The target is a bacterial Ig-like domain-containing protein from Pseudomonas, and the sequence used here may be just one domain of it. The site consists of β-strands that offer both backbone hydrogen bonds and a hydrophobic surface, together with neighboring loops and a helical lysine. The binder is a 123-residue nanobody (VHH). All structures and binding effects described here are computed rather than measured.

Target sequence: MPWPALTGVTITFSEAVSGFTNADLSVVNGTLSAVASTDGGLTWTATFTPKAATSDSSNLISLNKAGVTDAAGNTGSGTTVSNNYAIDTVRPTATIVVADSALKAGETSLVTITFSEAVSGFTNADLSVANGTLSTVTSTNGGLTWTATFTPASTERFHQR

Starting nanobody: EVQLVESGGGVVQPGGSLRLSCAASGFTISDHVLYWYRQAAGIERELIASISLSGTTYYVDSVKGRFTISRDNSENTMYLQMNSLRAEDTGLYYCTAIRIVGYVTILVNDRYWGQGTLVTVSS

Predicted complex (target, then binder):
């Protein structure tokens, strides 16, 4: 499951319209870029950006048609809603357990990283490791639990400052 | 099941013509706004033509006067007639449809793309 992507919104009228702007839309749990049309007002697109740290499985975008005029000068009435969409921008939390918290030179320890939900794209670049090295993190349960081996730094320091 | 299938692509010389077809099955196109998109290598898909329920057509500037979108509701098919083809018209061509209930449809992140039909304009 890729991490937060911008979500495309398509608003398609039965015939081309004018006067359509974001003021005609109600959007919750995020923001919508300015609606734009490249086909003369028949089809309008925008990008929805979800609000950070938000988990809501039931959202709709609403259009008040009263602000929209077709080429014949007819205005719409009432409200149209989108299909449902879910938002989950809550960052997974993680618990890190080091199996041996008192390592000596030459010893290694298993490090286990468990997330509150499965993640993809987790790599060693996402970790800060001090006083040693960490092997490549791997997961055997779909990204819920990741493991690696920690190796303490050797004692070959040249008067580390 | 619900499908839109593009066909009619091929290799053509500059200045030539092709007619693309988009056949629908599992639904009827009469209550749909219909579209053609194209995708050149390394570029995002771009909308090139639209046709409303009543048959009113719209084109991007790069294809105006050369391409004609049409619909045949009785055959459940739409078409793209491409004339005066240029090298920059090379790409994958996709059709899609959006059902209109009442006056307007709002879709959030609900777009499907088939395999498309390849058009190659070779010099």
């Amino acid at each position: 499951m890729p991490w937060p992507a911008l979500t495309g919104v398509t608003i398609t009228f039965s015939e081309a319209v004018s006067g359509f702007t974001n003021a005609d839309l109600s959007v919750v749990n995020g923001t919508l870029s300015a609606v734009a049309s490249t086909d003369g007002g028949l089809t309008w697109t925008a990008t929805f950006t979800p609000k950070a740290a938000t988990s809501d499985s039931s959202n709709l975008i609403s259009l008040n048609k009263a602000g929209v005029t077709d080429a014949a000068g007819n205005t719409g009435s009432g409200t149209t809603v989108s299909n449902n969409y879910a938002i989950d921008t809550v960052r997974p939390t993680a618990t890190i357990v080091v199996a041996d918290s008192a390592l000596k030179a030459g010893e290694t320890s298993l490090v286990t990283i468990t997330f509150s939900e499965a993640v993809s794209g987790f790599t060693n670049a996402d970790l800060s490791v001090a006083n040693g090295t960490l092997s490549t993190v791997t997961s055997t349960n779909g990204g819920l639990t990741w493991t690696a081996t920690f190796t303490p730094a050797s004692t070959e320091r040249f008067h580390q400052r | 099941e619900v499908q839109l299938v593009e066909s009619g692509g091929g290799v053509v010389q500059p200045g030539g013509s092709l007619r693309l077809s988009c056949a629908a099955s599992g639904f009827t196109i009469s209550d749909h706004v219909l579209y053609w998109y194209r995708q050149a290598a390394g570029i995002e898909r771009e909308l090139i033509a639209s046709i409303s329920l009543s048959g009113t057509t719209y084109y991007v500037d790069s294809v105006k006067g050369r391409f004609t979108i049409s619909r045949d509701n009785s055959e459940n098919t739409m078409y793209l007639q491409m004339n005066s083809l240029r090298a920059e018209d090379t790409g994958l061509y996709y059709c899609t449809a959006i059902r209109i209930v009442g006056y307007v449809t709002i879709l959030v992140n609900d777009r499907y793309w088939g395999q498309g039909t390849l058009v190659t304009v070779s010099s």

Residues are numbered sequentially along each chain, without an antibody numbering scheme. In the starting model, CDR3 runs along the target like an added strand, with binder Y103, T105, L107 and N109 pairing backbone to backbone with target S14, T12, T10 and G8. CDR2 meets the target loops around E15 and D39, and CDR1 lies near target T12, L42 and T43. Each round makes one substitution in the parent sequence, meaning the best design so far, and is judged against it.

Round 1 makes G102D in CDR3, and the variant is predicted to bind better than the parent sequence. The glycine has no stable contact with the target, whereas the aspartate forms a salt bridge with target K65. Placing a negative charge beside that lysine is the likely source of the gain. G102D is carried forward.

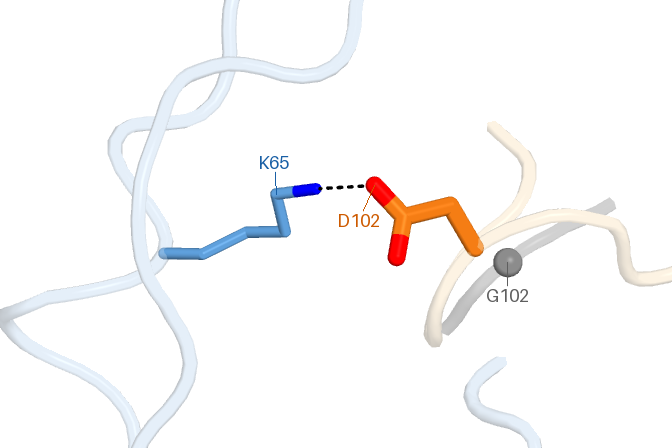
G102D beside target K65, with the old side chain in gray, the new one in orange and the target in blue. Here and below, any dashes link polar atoms that lie close in one sampled model; the description keeps to bonds found in a majority of the models.

In round 2, L107I in CDR3 seems inconsequential for predicted binding. Both residues make the same backbone hydrogen bond with target T10. The contact belongs to the main chain, which probably explains why the two isomers are interchangeable here. The parent sequence keeps L107.

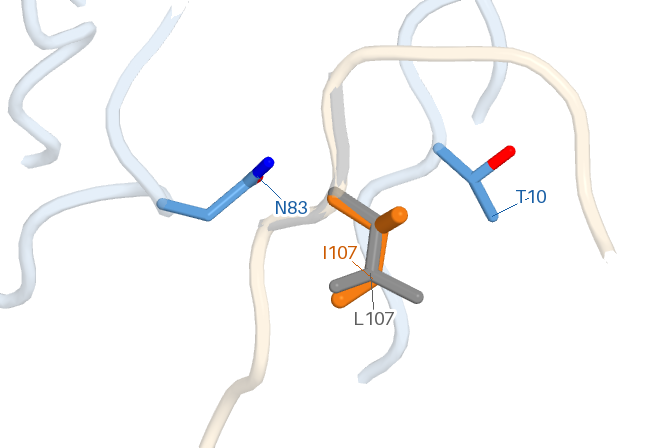
L107I with target T10 and N83.

For D102E in round 3, the computed change in binding is a decrease. Glutamate forms a salt bridge with target K65 just as aspartate does, so the contacts alone do not explain the loss. The longer, more flexible side chain may cost more to hold in place. D102 stays.

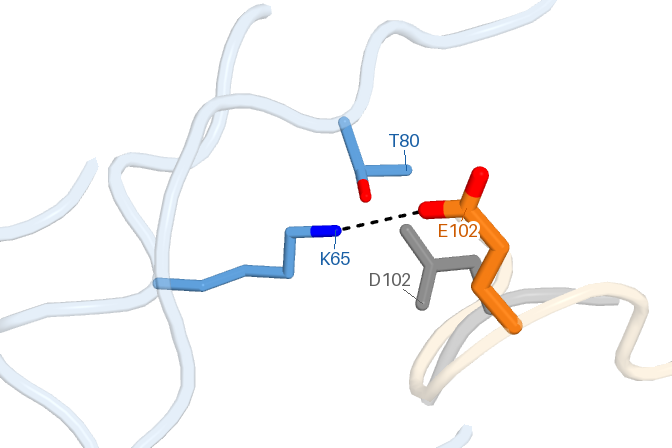
D102E with target K65 and T80.

According to the structural model, V33I in round 4 leaves binding about the same. This CDR1 valine rests against target T12 and L42, and isoleucine keeps both while also reaching target S14. Binder Y103 gains a backbone hydrogen bond to that serine as well. The extra methyl group apparently fits but brings no clear benefit, and V33 is retained.

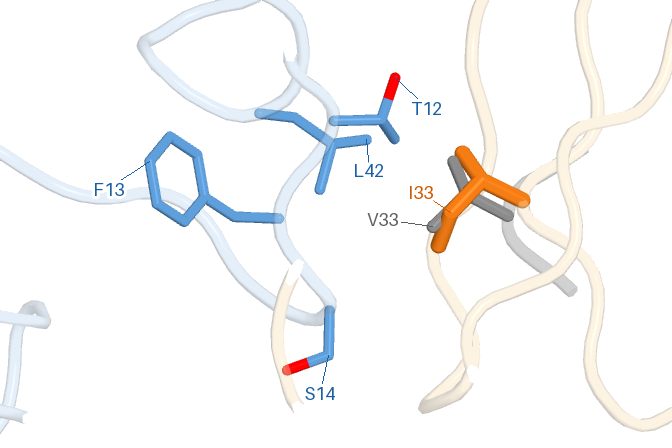
V33I with target T12, F13, S14 and L42.

Round 5 makes Y58F in CDR2, and the variant is predicted to bind much as the parent sequence does. Tyrosine lies against target A16, D39, G40 and L42, and phenylalanine keeps all but A16. This suggests that the ring does the useful work against the loop and the hydroxyl is dispensable. Y58 stays.

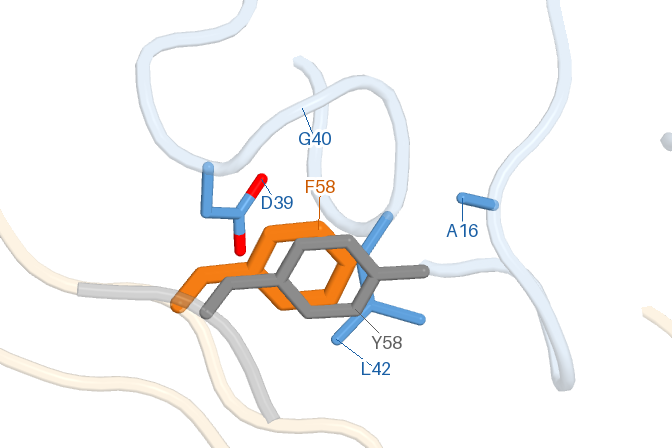
Y58F with target A16, D39, G40 and L42.

In round 6, S52A in CDR2 appears to make little difference to modelled binding. Alanine gives up the serine's hydrogen bond to target E15 but still touches target L42, while binder Y103 gains a backbone hydrogen bond to target S14. The serine's bond may be worth little, as is common where water competes for polar groups. The substitution is not adopted.

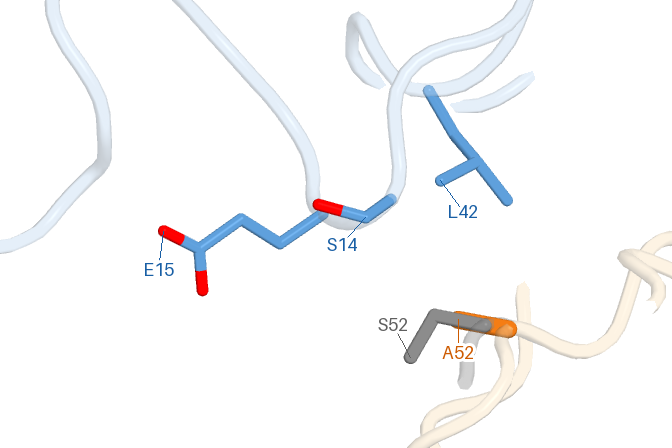
S52A with target S14, E15 and L42.

For Y58R in round 7, predicted binding goes down. Arginine touches target D39 and hydrogen-bonds to its backbone, but forms no salt bridge and loses the ring's contacts with target A16, G40 and L42. New contacts from binder Y103 to target S14 and binder V104 to target T12 do not make up the difference. Taken with Y58F, this suggests that the patch suits an aromatic ring better than a flexible cation. Y58 is kept.

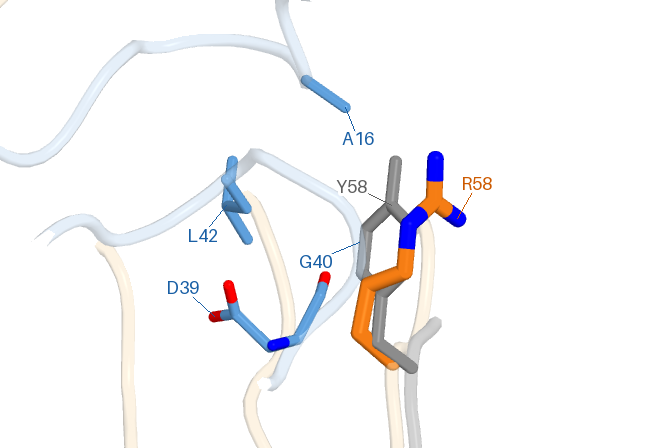
Y58R with target A16, D39, G40 and L42.

The model indicates that V104E, in round 8, greatly decreases binding. This CDR3 valine sits among target F13, L63, K65 and T80, and with glutamate the nanobody cannot be placed reliably on the target. Although the lysine offers a positive charge, the likely problem is the cost of stripping water from a carboxylate to set it against phenylalanine and leucine. V104 stays.

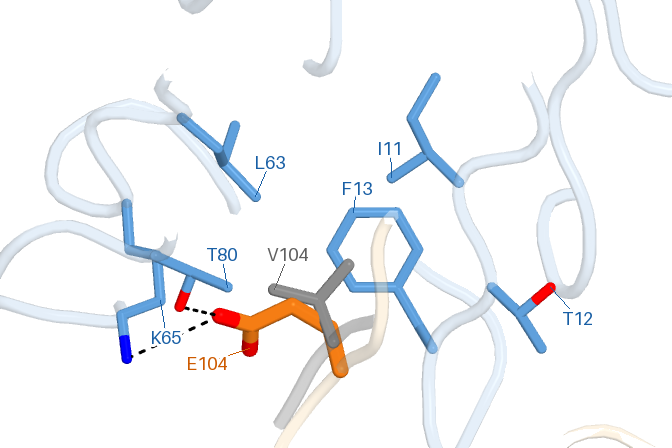
V104E with target I11, T12, F13, L63, K65 and T80.

Round 9 makes S52Q, and the variant is predicted to bind far worse than the parent sequence. Serine fits beside target E15 and L42, but the glutamine complex is too uncertain for its contacts to be read. Since alanine is tolerated, the missing hydroxyl is an unlikely cause, and crowding by the longer side chain is more plausible. S52 is retained.

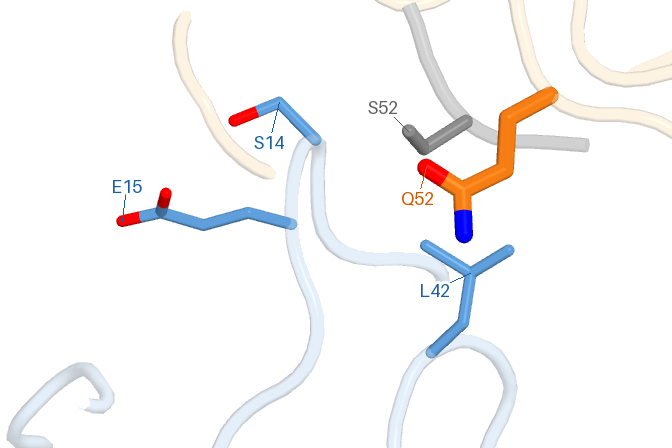
S52Q with target S14, E15 and L42.

In round 10, I98Q in CDR3 seems unfavorable to predicted binding. Both side chains lie against target T12. Elsewhere, binder V108 loses contact with target I61, and binder Y103 gains a backbone hydrogen bond to target S14. A polar amide may cover the threonine less well than a branched hydrocarbon does, though the contacts leave the cause open. I98 stays.

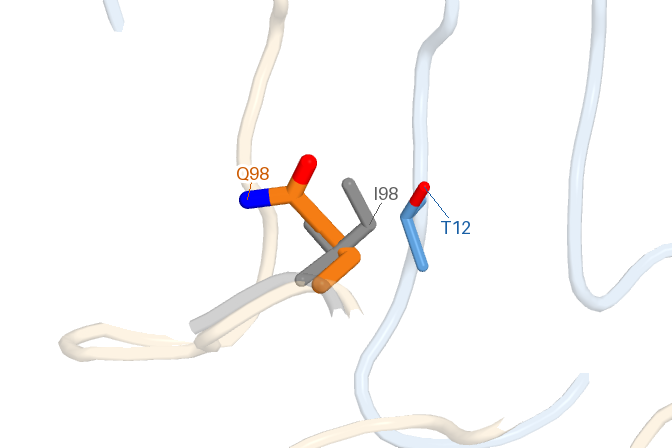
I98Q with target T12.

For V108D in round 11, the computed effect is weaker binding. This CDR3 valine nestles against target V9, I61 and Y85 and makes a backbone hydrogen bond to target N83, whereas aspartate holds no lasting contact. The adjacent backbone bond between binder N109 and target G8 also disappears. Binder S52 and L53 gain contacts with target E15 and S14, but a charge on this hydrophobic patch appears to loosen the end of the paired strand. V108 is kept.

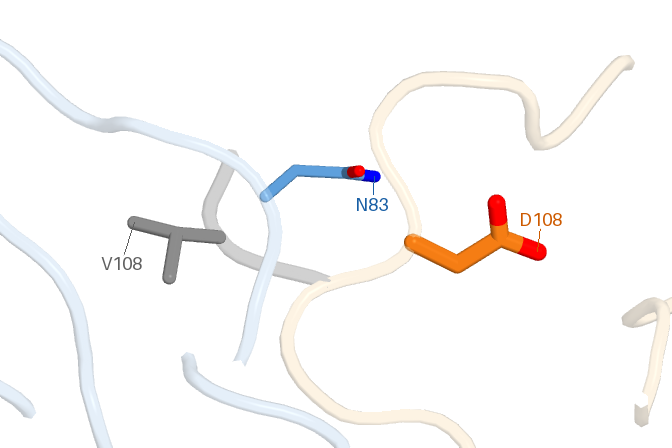
V108D near target N83, with the old binder laid onto the new pose.

According to the model, I106Y in round 12 sharply reduces binding. Isoleucine sits midway along the CDR3 strand, against target I11, I61, L63, T80 and S82, and the tyrosine variant yields no dependable bound arrangement. With backbone pairing holding the residues on either side, there is probably little room to accommodate a large, rigid ring. I106 stays.

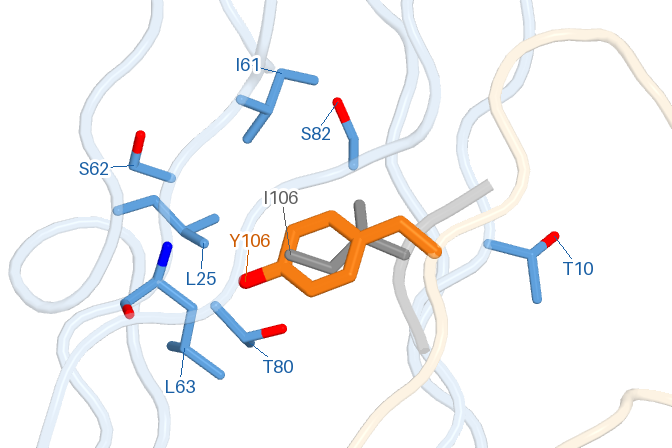
I106Y with target T10, L25, I61, S62, L63, T80 and S82.

Round 13 makes V33L, which is predicted to bind far worse than the parent sequence. Valine contacts target T12 and L42, while leucine leaves the position of the nanobody in doubt. Isoleucine is the same size as leucine and is tolerated, so shape is the likelier issue. Valine and isoleucine branch at the β-carbon, whereas leucine carries its fork farther out, where it may not fit. V33 is retained.

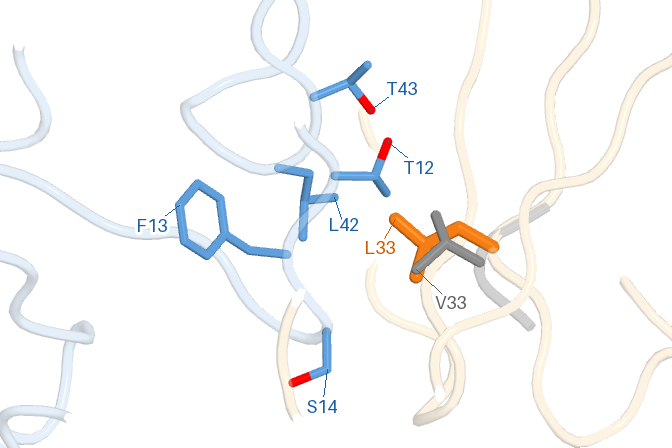
V33L with target T12, F13, S14, L42 and T43.

In round 14, R99Y in CDR3 appears neutral for computed binding. Neither arginine nor tyrosine engages the target consistently, although the flanking binder residues I98 and I100 both do. That probably explains why removing a charge and adding a ring matters so little. The parent sequence keeps R99.

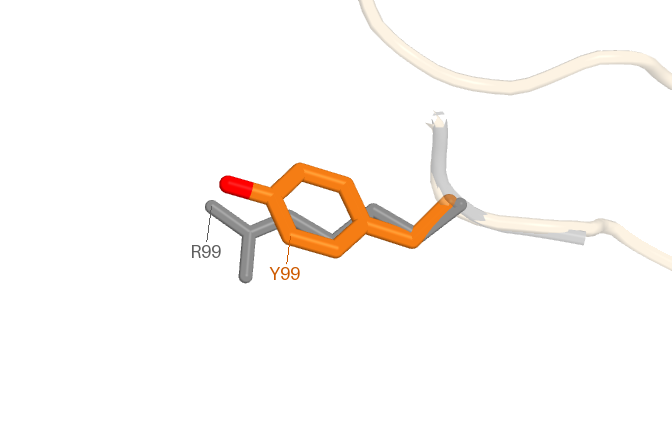
R99Y, with no target residue close enough to be drawn.

For N109G in round 15, the predicted change in binding is an increase. At this end of the CDR3 strand, glycine loses the asparagine's contact with target T7 but preserves the backbone hydrogen bond with target G8. No new contact accounts for the gain. Glycine's wider range of backbone angles may let the chain pair with less strain. N109G joins G102D in the parent sequence.

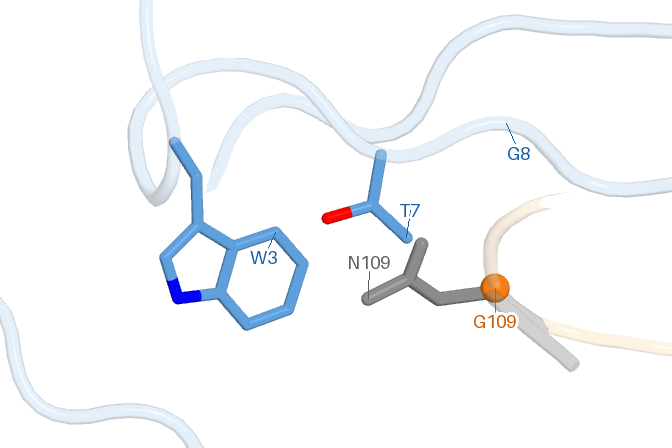
N109G with target W3, T7 and G8.

The structural model indicates that Y103G, in round 16, increases binding. This CDR3 tyrosine touches target F13 and K65 in the starting design, but in the current parent sequence its only steady contact is the backbone bond with target S14. Glycine keeps that bond, and neighboring binder D102 gains a backbone hydrogen bond to target K65. A more pliable backbone may help the aspartate settle against the lysine. Y103G is carried forward.

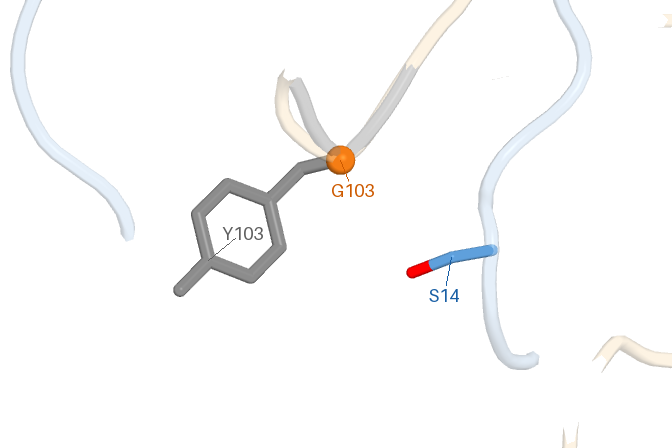
Y103G with target S14.

Round 17 makes S52R, and the variant is predicted to bind worse than the parent sequence. Arginine still touches target E15 and L42 and replaces the hydrogen bond to E15 with a salt bridge. However, binder S50 loses its hydrogen bond and packing with target D39, and binder V33 loses contact with target L42. Bulk again seems to be the problem, with the salt bridge perhaps softening the penalty seen for glutamine. S52 stays.

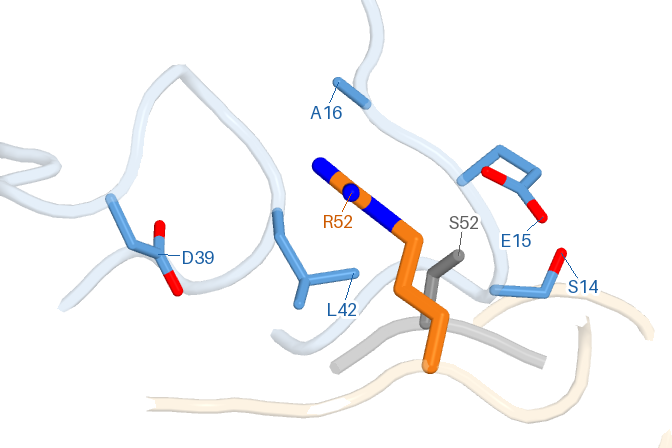
S52R with target S14, E15, A16, D39 and L42.

The best design overall comes from round 16 and carries G102D, Y103G and N109G. It is predicted to bind far better than the starting nanobody, and its interface is modelled with confidence.

Final nanobody: EVQLVESGGGVVQPGGSLRLSCAASGFTISDHVLYWYRQAAGIERELIASISLSGTTYYVDSVKGRFTISRDNSENTMYLQMNSLRAEDTGLYYCTAIRIVDGVTILVGDRYWGQGTLVTVSS

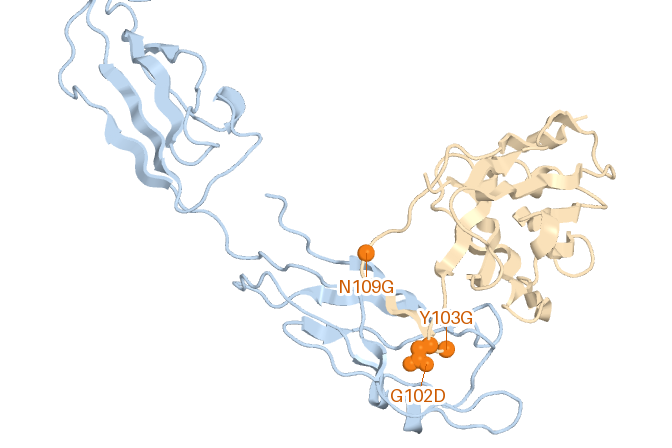
The whole final complex, with the target in pale blue, the binder in pale orange and the side chains that differ from the start as orange spheres.

Against this target, the predictions favor a CDR3 that pairs its backbone with target G8, T10, T12 and S14 and presents compact hydrophobic side chains in between. Binder V104, I106 and V108 fill that role, and an acid at 104 or 108 or a bulky ring at 106 is disfavored. At the ends of the strand, the preferred binder residues are glycine at 103 and 109 and aspartate at 102, which pairs with target K65 and fares better than glutamate. Binder positions 107 and 99 accept the substitutions tried without clear gain.

Around that strand, the predictions favor a binder with a β-branched valine or isoleucine at 33, hydrophobic isoleucine at 98, an aromatic ring at 58 and a small serine or alanine at 52. They argue against leucine at 33, glutamine at 98, arginine at 58 and long side chains at 52. An added charge is expected to help where it reaches a partner and leaves the surrounding packing intact, and is best avoided where it displaces that packing.